Engineer: What surface of the target does this antibody Fv cover?

Analyst: A helical face and neighboring loops on a LexA repressor DNA-binding domain-containing protein from Symbiobacterium. These structures and outcomes are model predictions, so experiments might show different effects on binding.

Engineer: The target sequence is: MTTSYADEALIDSLQRTNARLQEENRLLRQMLNLTPAQRRVYQAIAELEQELGYAPTLRQVADRAGLRSTATVHAHLQRLLQAGVIRRASRTVGYTTRGQAS

The starting design is: VH: QVQLLESGGKLVKPGGSLRLSCAASGFIISFFYNIWIRQAPGKGLEWISYINISGNRIIYADSLMGRFTISRDNAKNSLYLQMNSLRTEDTAVYYCARELFELISDGRLVRVMSHWGQGTLVTVSS VL: DIVMTQSPLSLPVTPGEPASISCRSSQSLVNSNGNNWLEWYLQKPGQSPQLLIYLASNRFSGVPDRFSGSGSGTDFTLKISRVEAEDAGVYYCMQSLLQPRTFGGGTKVEIK

Predicted starting complex, target first:
């Protein structure tokens, strides 16, 4: 039995599609695996931003989320970034910020 | 890959009702703000409604006069716009969009409409 | 609602030349911490809108550096240093300070 050129091209296309779907599933599972505390921090950020019209401080987030420590809020923020529910702004060329001295 | 796909646009008569759908893929819709925006033919963009992350805050443009309802179905990962008492001025392409927070290098979080669907046309005509 | 006014309504441009689009708001878009809550969008023919600029001057990811935003308070400008053919379309400003968010009427950029 001989695999045709068309069959090989189809197999390659299906393999690329499968790899993309598996990566999407991995990212979706990271969102689903956020703890209730991490989700509460994310909700606090969104609620406070909506109420204030600008980003809340870590203390404001801690107070809204019922957390004593801003270090805990910061750790949860890193998990939110990893899960892709918050995206780090990034210039594609040479990361440089307008407020880099700040 | 993040995608939004609107559907359900068609021709309806004035006074009729129509439900639009927006299917999300590549993300969980309830983790983000979801927005409807419309554009009448040959006209500019009009922000019309949004639903927040928890679903407990919904805002509509005053021009809708209570005729439209935004909702989400998490099991279908979809956003909906129920439109009632349709008028000819509701004729437009309807877009759904997702907002997410960007964390800027100076620590600020800014909500931006990062992804838009391709739109679905609603025509309200006798 | 905050009214957003754009000028010009139509802007024919020769490829390689600069372009400038103005946006004026009916009230200041500066919030209490000094940010200007103004965004710019491009809608290319037959496409949905895409974000170009947020906070008046921040380029969104993937936007070429020929696009720049400036201004504060009530007066804002989008500049394209050298217009290319793919820049044709309708440009909208939008205020993101207050709900409901509101768009300007648009500026159609046509390549001559």
């Amino acid at each position: 039995m001989t695999t045709s050129y068309a069959d090989e091209a189809l197999i390659d296309s299906l393999q690329r599609t499968n790899a993309r779907l598996q990566e999407e599933n991995r990212l979706l599972r990271q969102m689903l695996n956020l703890t209730p505390a991490q989700r509460r921090v994310y909700q606090a950020i969104a609620e406070l931003e909506q109420e204030l019209g600008y980003a809340p401080t870590l203390r404001q987030v801690a107070d809204r989320a019922g957390l004593r420590s801003t270090a805990t809020v910061h750790a949860h923020l890193q998990r939110l970034l990893q899960a892709g529910v918050i995206r780090r702004a990034s210039r594609t060329v040479g990361y440089t910020t307008r407020g880099q001295a700040s | 890959q993040v995608q939004l796909l609107e559907s359900g646009g068609k021709l309806v008569k004035p006074g009729g009702s129509l439900r639009l759908s927006c299917a999300a893929s590549g993300f969980i819709i309830s983790f983000f703000y979801n927005i409807w925006i419309r554009q009448a033919p040959g006209k500019g963009l009009e922000w019309i409604s949004y639903i927040n992350i928890s679903g407990n805050r919904i805002i509509y443009a005053d021009s809708l006069m209570g005729r439209f309802t935004i909702s989400r179905d998490n099991a279908k990962n979809s956003l909906y716009l129920q439109m009632n008492s349709l008028r000819t001025e509701d004729t437009a392409v309807y877009y759904c969009a997702r907002e997410l927070f960007e964390l800027i290098s100076d620590g600020r979080l800014v909500r931006v409409m990062s992804h838009w669907g391709q739109g679905t046309l609603v025509t309200v005509s006798s | 609602d905050i009214v957003m006014t754009q000028s010009p309504l139509s802007l024919p441009v020769t490829p390689g030349e600069p372009a400038s689009i103005s946006c004026r708001s009916s009230q200041s878009l500066v919030n209490s911490n000094g940010n200007n809550w103004l965004e710019w969008y491009l809608q290319k023919p037959g496409q949905s809108p895409q974000l170009l600029i947020y906070l008046a001057s921040n380029r969104f990811s993937g936007v070429p550096d020929r696009f720049s935003g400036s201004g504060s308070g009530t007066d804002f400008t989008l500049k394209i240093s050298r217009v290319e053919a793919e820049d044709a379309g309708v440009y909208y400003c939008m205020q993101s300070l207050l709900q409901p968010r509101t768009f300007g009427g648009g500026t159609k950029v046509e390549i001559k």

How do they meet?

Analyst: Numbering is sequential along each chain; binder residues carry VH or VL, and unprefixed residues are the target's. CDR-H1 lies against Met31, Leu32 and Val85. CDR-H3 covers Ile45, Ala46 and Glu49 and pairs its backbone with Arg87 and Ala89, while CDR-L1 meets Tyr54. This design is the first baseline, the best so far, on which each trial builds.

Engineer: What does VH F32Y + VH L109F do?

Analyst: It underperforms the baseline in silico, and the pose shifts. In CDR-H1, VH Tyr32 keeps Val85 but loses Met31. In CDR-H3, VH Phe109 keeps Ile45 and trades Ile86 for Pro56 and Leu77. Either mutation could be responsible.

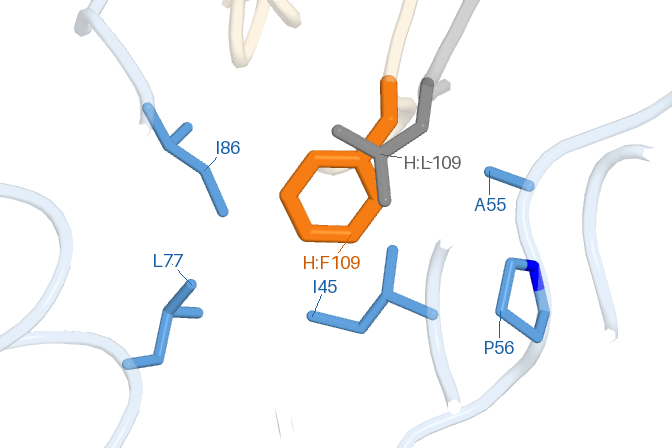
VH L109F near target Ile45, Pro56, Leu77 and Ile86, with the old side chain gray, the new orange and target residues blue. The close-ups each come from a single predicted structure, whose polar contacts are dashed; some don't hold up in repeat predictions, and the text doesn't count them.

Engineer: And VH F32Y + VL N31S?

Analyst: The calculation strongly disfavors it. No reliable pose emerges, so the new contacts are unknown. The mutations add a hydroxyl beside nonpolar Met31 and Val85 and remove the CDR-L1 amide that hydrogen-bonds to the Gly53 backbone.

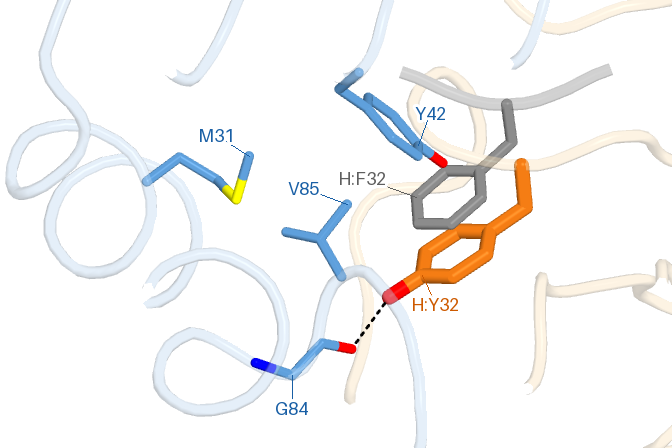
VH F32Y beside target Met31 and Val85.

Engineer: How does VH I28F + VH F101L fare?

Analyst: It underperforms badly in silico, with no dependable placement. VH Ile28 normally rests on Met31 and Leu32, and the VH Phe101 ring spans Tyr42, Ile45, Ala46, Glu49 and Ile86. Leucine may cover that patch poorly, or the added CDR-H1 bulk may not fit.

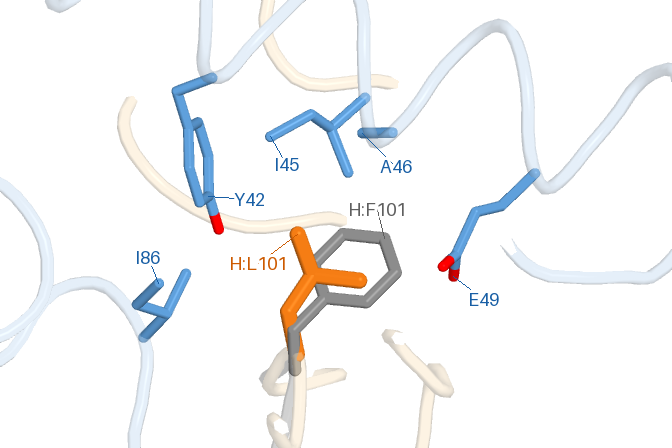
VH F101L among target Tyr42, Ile45, Ala46 and Ile86.

Engineer: What about VH L109T + VL Y54H?

Analyst: That pair is heavily disfavored by the calculation. VH Thr109 retains Ile45 but loses Ile86, while the VL framework change gives up only a faint touch on Ala89. Despite some new packing elsewhere, I suspect threonine is too small and polar here.

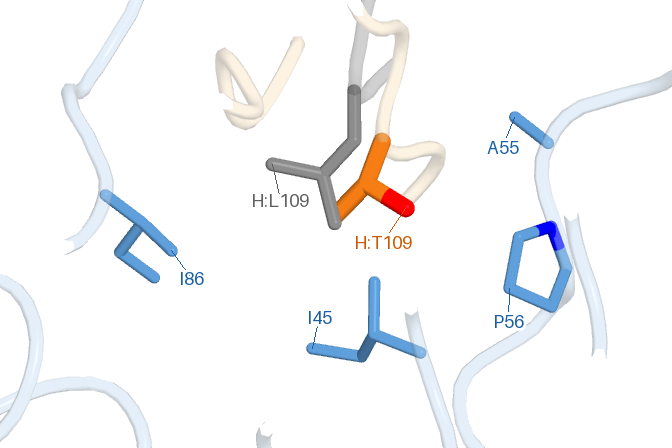
VH L109T near target Ile45 and Ile86.

Engineer: Suppose CDR-H1 takes VH F32Y + VH Y33F?

Analyst: In silico it underperforms by a wide margin, and its pose is uncertain. Phenylalanine lacks the hydroxyl with which VH Tyr33 bonds to Gln50 and the Ala46 backbone. That may matter, although VH F32Y clouds the attribution.

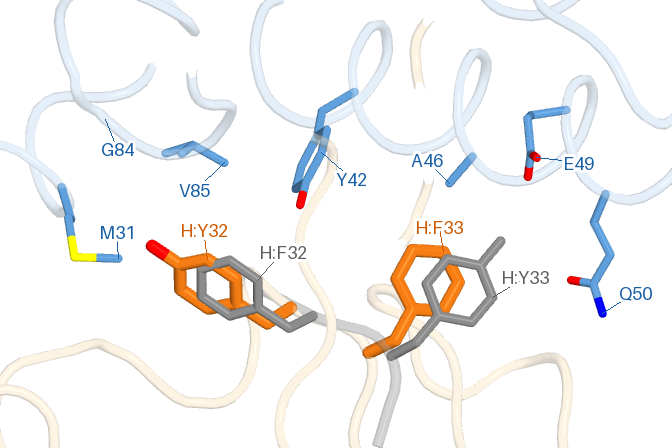
VH F32Y + VH Y33F near target Met31, Ala46, Gln50 and Val85.

Engineer: Where does VH I28V + VH L109D land?

Analyst: It is sharply disfavored by the calculation, with no trustworthy complex. Valine offers less surface to Met31 and Leu32, and aspartate brings charge to where leucine meets Ile45 and Ile86. Stripping water from that charge is plausibly costly.

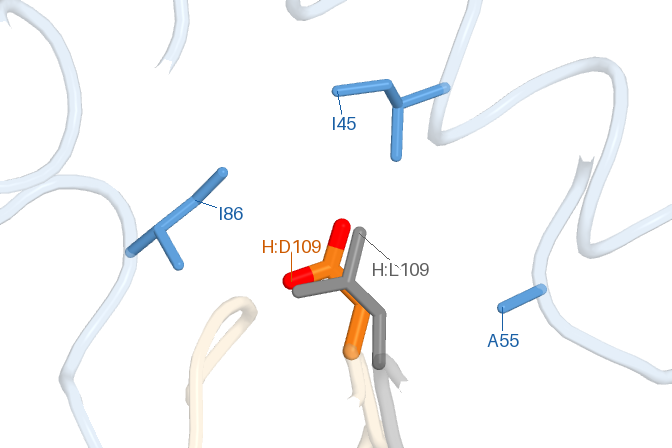
VH L109D, overlaid on the baseline pose, near target Ile45 and Ile86.

Engineer: What comes of VH G26R + VH F101Y?

Analyst: The calculation rates it about level, so the starting design remains the baseline. Where glycine barely reaches the target, VH Arg26 forms a salt bridge with Glu24 but also nears the like-charged Arg20. VH Tyr101 preserves the ring's contacts and adds a hydrogen bond to Glu49. Extra polar bonds need not bring a net gain.

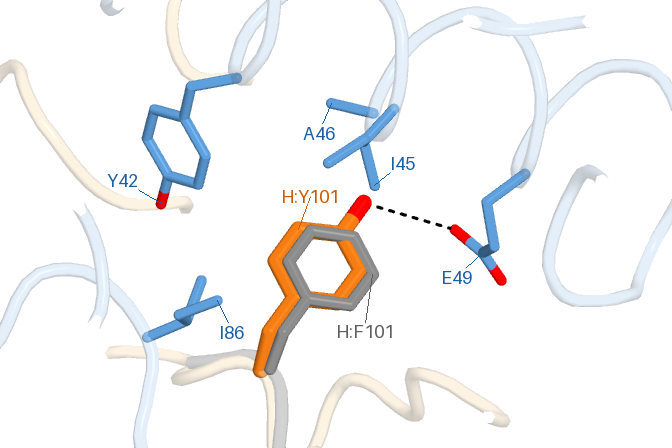
VH F101Y among target Tyr42, Ile45, Glu49 and Ile86.

Engineer: And VH G26S + VH F31T?

Analyst: This trial underperforms in silico. VH Ser26 finds no stable partner. Replacing the CDR-H1 ring with VH Thr31 keeps Val85 and the backbone hydrogen bond to Tyr42, but surrenders Met31 and Leu34. Lost packing with little in return may explain it.

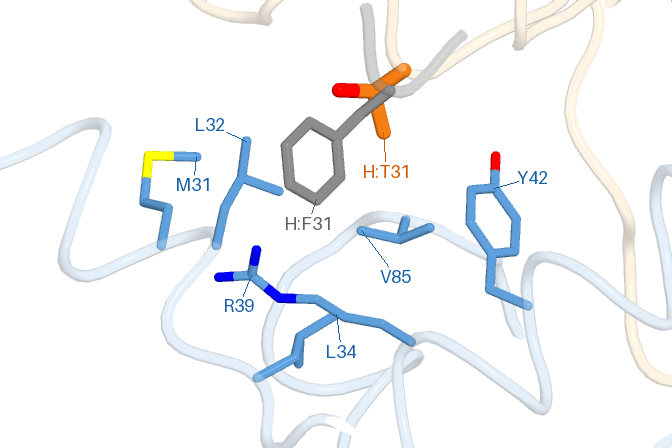
VH F31T near target Met31, Leu34, Tyr42 and Val85.

Engineer: How about VH F31L + VL S32Y?

Analyst: The calculation disfavors it. VH Leu31 holds Met31 and the Tyr42 bond but loses Leu34 and Val85. VL Tyr32 leans on Tyr54, which serine only grazes, yet VL Asn33 lets go of it as the pose moves. One contact seems merely to replace another.

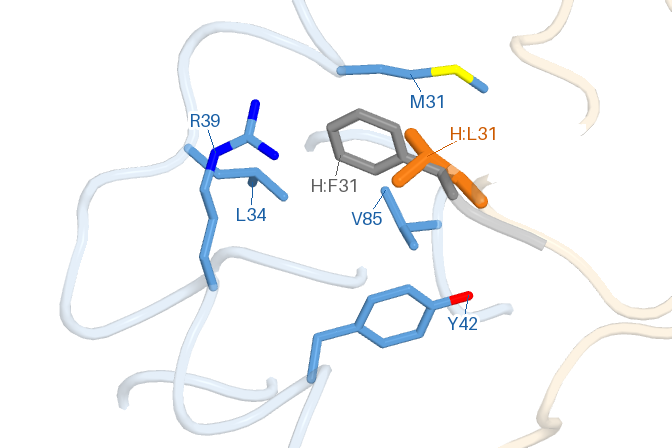
VH F31L near target Met31, Leu34 and Val85.

Engineer: What happens with VH I104T + VH L109F?

Analyst: It outperforms in silico and becomes the baseline. VH Thr104, like isoleucine, only brushes Ala89. VH Phe109 leaves Ile86 and nestles among Ile45, Pro56, Thr57, Leu58, Val61 and Leu77. New backbone bonds join it to Pro56 and VH Gly107 to Leu58, though VH Phe101 loses Tyr42 and Ile86. Filling this largely nonpolar pocket probably helps, but the same ring seats less fully alongside VH F32Y, so context seems to matter.

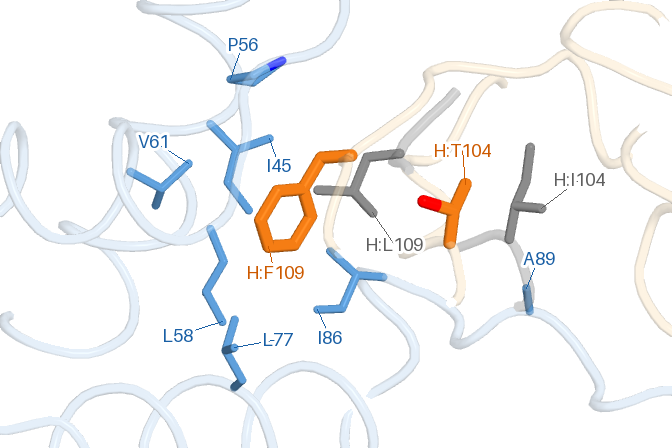
VH I104T + VH L109F with target Ile45, Pro56, Leu58, Val61, Leu77 and Ala89.

Engineer: On that baseline, what does VL N31S + VL N33D do?

Analyst: It is favored by the calculation, and both mutations carry forward. VL Asn31 by now only skims Gly53 and Tyr54, and serine stays similarly peripheral. VL Asp33 lies against Tyr54 just as asparagine does. The contacts do not explain the gain.

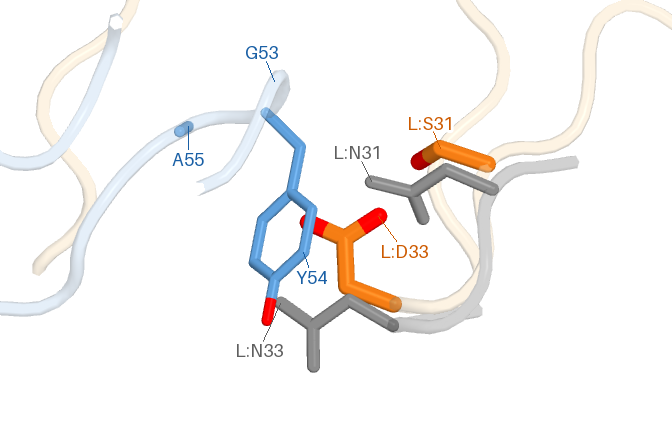
VL N31S + VL N33D beside target Gly53 and Tyr54.

Engineer: And VH I28D + VH F109M?

Analyst: It underperforms severely in silico, leaving no credible pose. Aspartate puts charge where isoleucine meets Met31 and Leu32, and flexible methionine replaces the rigid ring in the pocket. Either could undermine nonpolar packing.

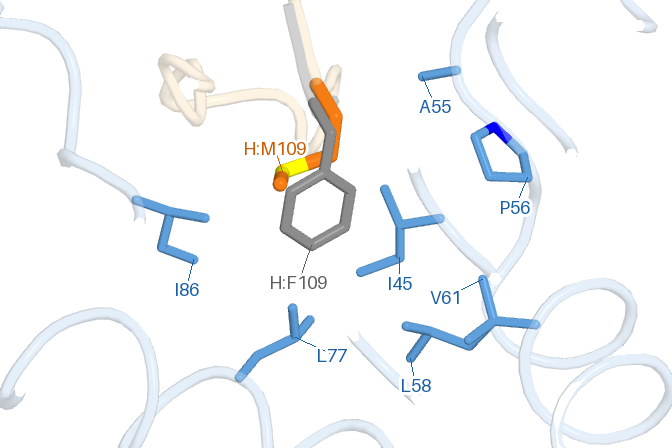
VH F109M among target Ile45, Pro56, Val61 and Leu77.

Engineer: What is the verdict on VH F31E + VL W37Y?

Analyst: The calculation favors it, making it the new baseline. VH Glu31 exchanges Met31 and Val85 for packing on Leu32 and a salt bridge with Arg39, keeping its backbone bond to Tyr42. In CDR-L1, VL Tyr37 stays on Tyr54 and hydrogen-bonds to the Ala55 backbone, where tryptophan simply packs. Both gain a well-matched polar partner, so either could contribute.

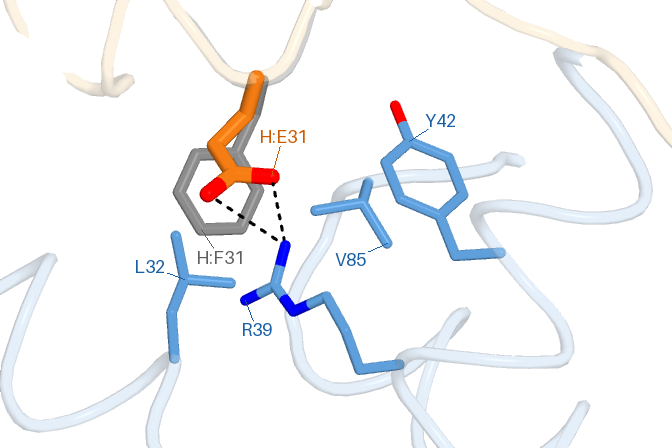
VH F31E near target Leu32, Arg39 and Tyr42, with the earlier binder overlaid on the new pose.

Engineer: What about VH E31F + VH F109L?

Analyst: These reversions underperform in silico, with a shifted pose. VH Phe31 touches Met31 and Arg39 but cannot form the salt bridge. VH Leu109 retains only Ile45 and the Pro56 backbone bond. Both losses plausibly count.

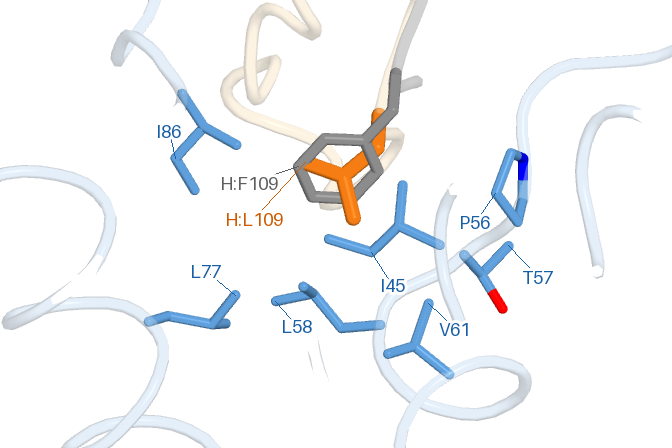
VH F109L near target Ile45, Leu58, Val61 and Leu77.

Engineer: How does VH F101T + VL S31Y turn out?

Analyst: Strongly disfavored by the calculation, it yields no settled pose. Threonine is probably too short to replace the ring over Ile45, Ala46 and Glu49, although a bulky tyrosine beside Gly53 and Tyr54 could also interfere.

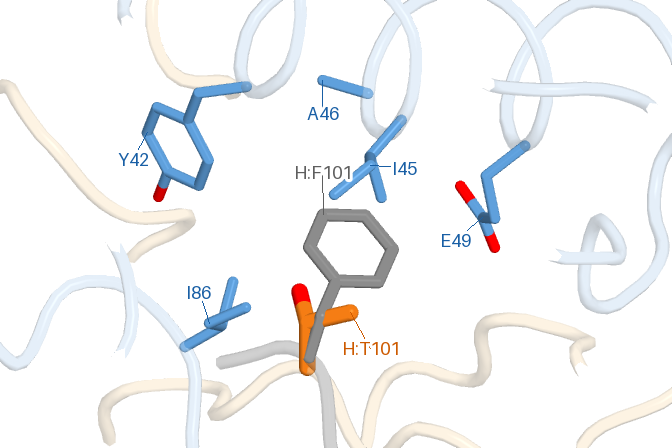
VH F101T, overlaid on the baseline pose, near target Ile45, Ala46 and Glu49.

Engineer: And VH F109L + VL D33N?

Analyst: It underperforms markedly in silico. VL Asn33 keeps the Tyr54 contact, but VH Leu109 touches only Ile45 and loses the Pro56 backbone bond. Neighboring VH Arg108 also releases Ala55 and Thr57. The ring may brace this stretch of CDR-H3, though the lost VL charge could matter too.

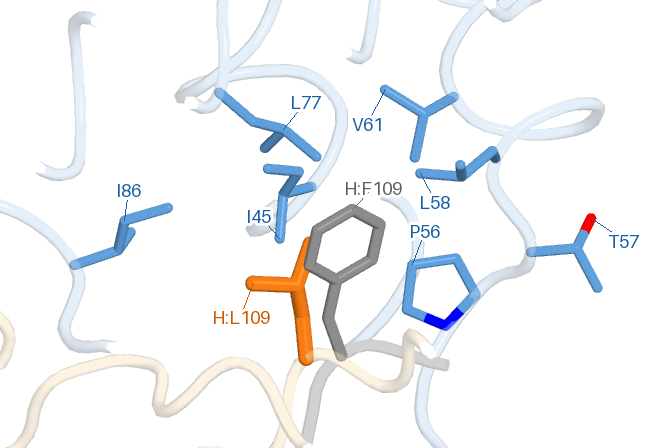
VH F109L beside target Ile45, Pro56 and Thr57.

Engineer: What does VH E31D + VH F32Y give?

Analyst: The calculation disfavors it. The shorter VH Asp31 still pairs with Arg39 but loses Leu32. VH Tyr32 keeps Val85 and adds a hydrogen bond to the Gly84 backbone, while the pose changes. A salt bridge alone may not suffice, but the tyrosine could be the cause instead.

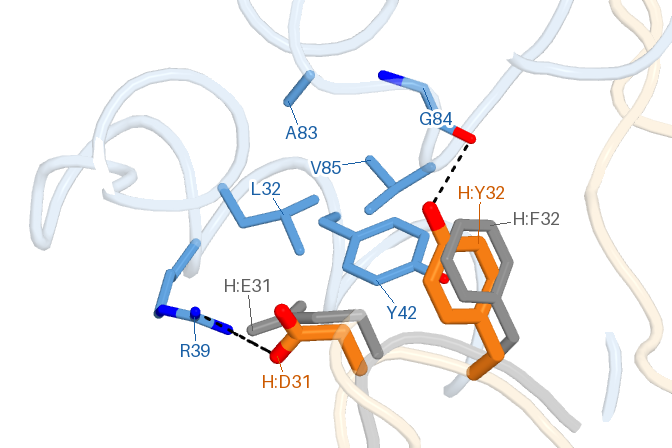
VH E31D + VH F32Y near target Leu32, Arg39, Gly84 and Val85.

Engineer: Which design is best overall?

Analyst: The one carrying VH F31E + VH I104T + VH L109F + VL N31S + VL N33D + VL W37Y. It far outperforms the start in silico, with a confidently predicted interface.

Its sequence is: VH: QVQLLESGGKLVKPGGSLRLSCAASGFIISEFYNIWIRQAPGKGLEWISYINISGNRIIYADSLMGRFTISRDNAKNSLYLQMNSLRTEDTAVYYCARELFELTSDGRFVRVMSHWGQGTLVTVSS VL: DIVMTQSPLSLPVTPGEPASISCRSSQSLVSSDGNNYLEWYLQKPGQSPQLLIYLASNRFSGVPDRFSGSGSGTDFTLKISRVEAEDAGVYYCMQSLLQPRTFGGGTKVEIK

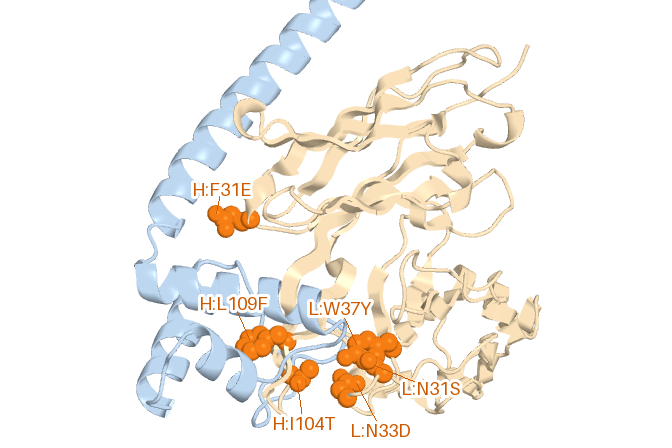
The final complex, with the target pale blue, the binder pale orange and side chains that differ from the start as orange spheres.

Engineer: So what does this target want from a binder?

Analyst: The predictions favor an aromatic core in CDR-H3. VH Phe109 fills the pocket lined by Ile45, Pro56, Leu58, Val61 and Leu77, while VH Phe101 covers Ile45, Ala46 and Glu49, where tyrosine also looks tolerable. Backbone bonds to Pro56, Leu58, Arg87 and Ala89 hold the loop along the target.

Around that core, they favor nonpolar VH Ile28 against Leu28 and Leu32, and VH Phe32 against Val85. Charges sit opposite partners: VH Glu31 reaches Arg39 while packing on Leu32, and VH Arg111 pairs with Glu49. VL Asp33 and VL Tyr37 cover Tyr54, with the latter bonding to the Ala55 backbone.

The calculations argue against smaller, nonaromatic side chains at VH positions 101 and 109, charge against nonpolar patches, and VH F32Y, which underperforms in every pairing tried. Because every trial combines mutations, these preferences remain inferences.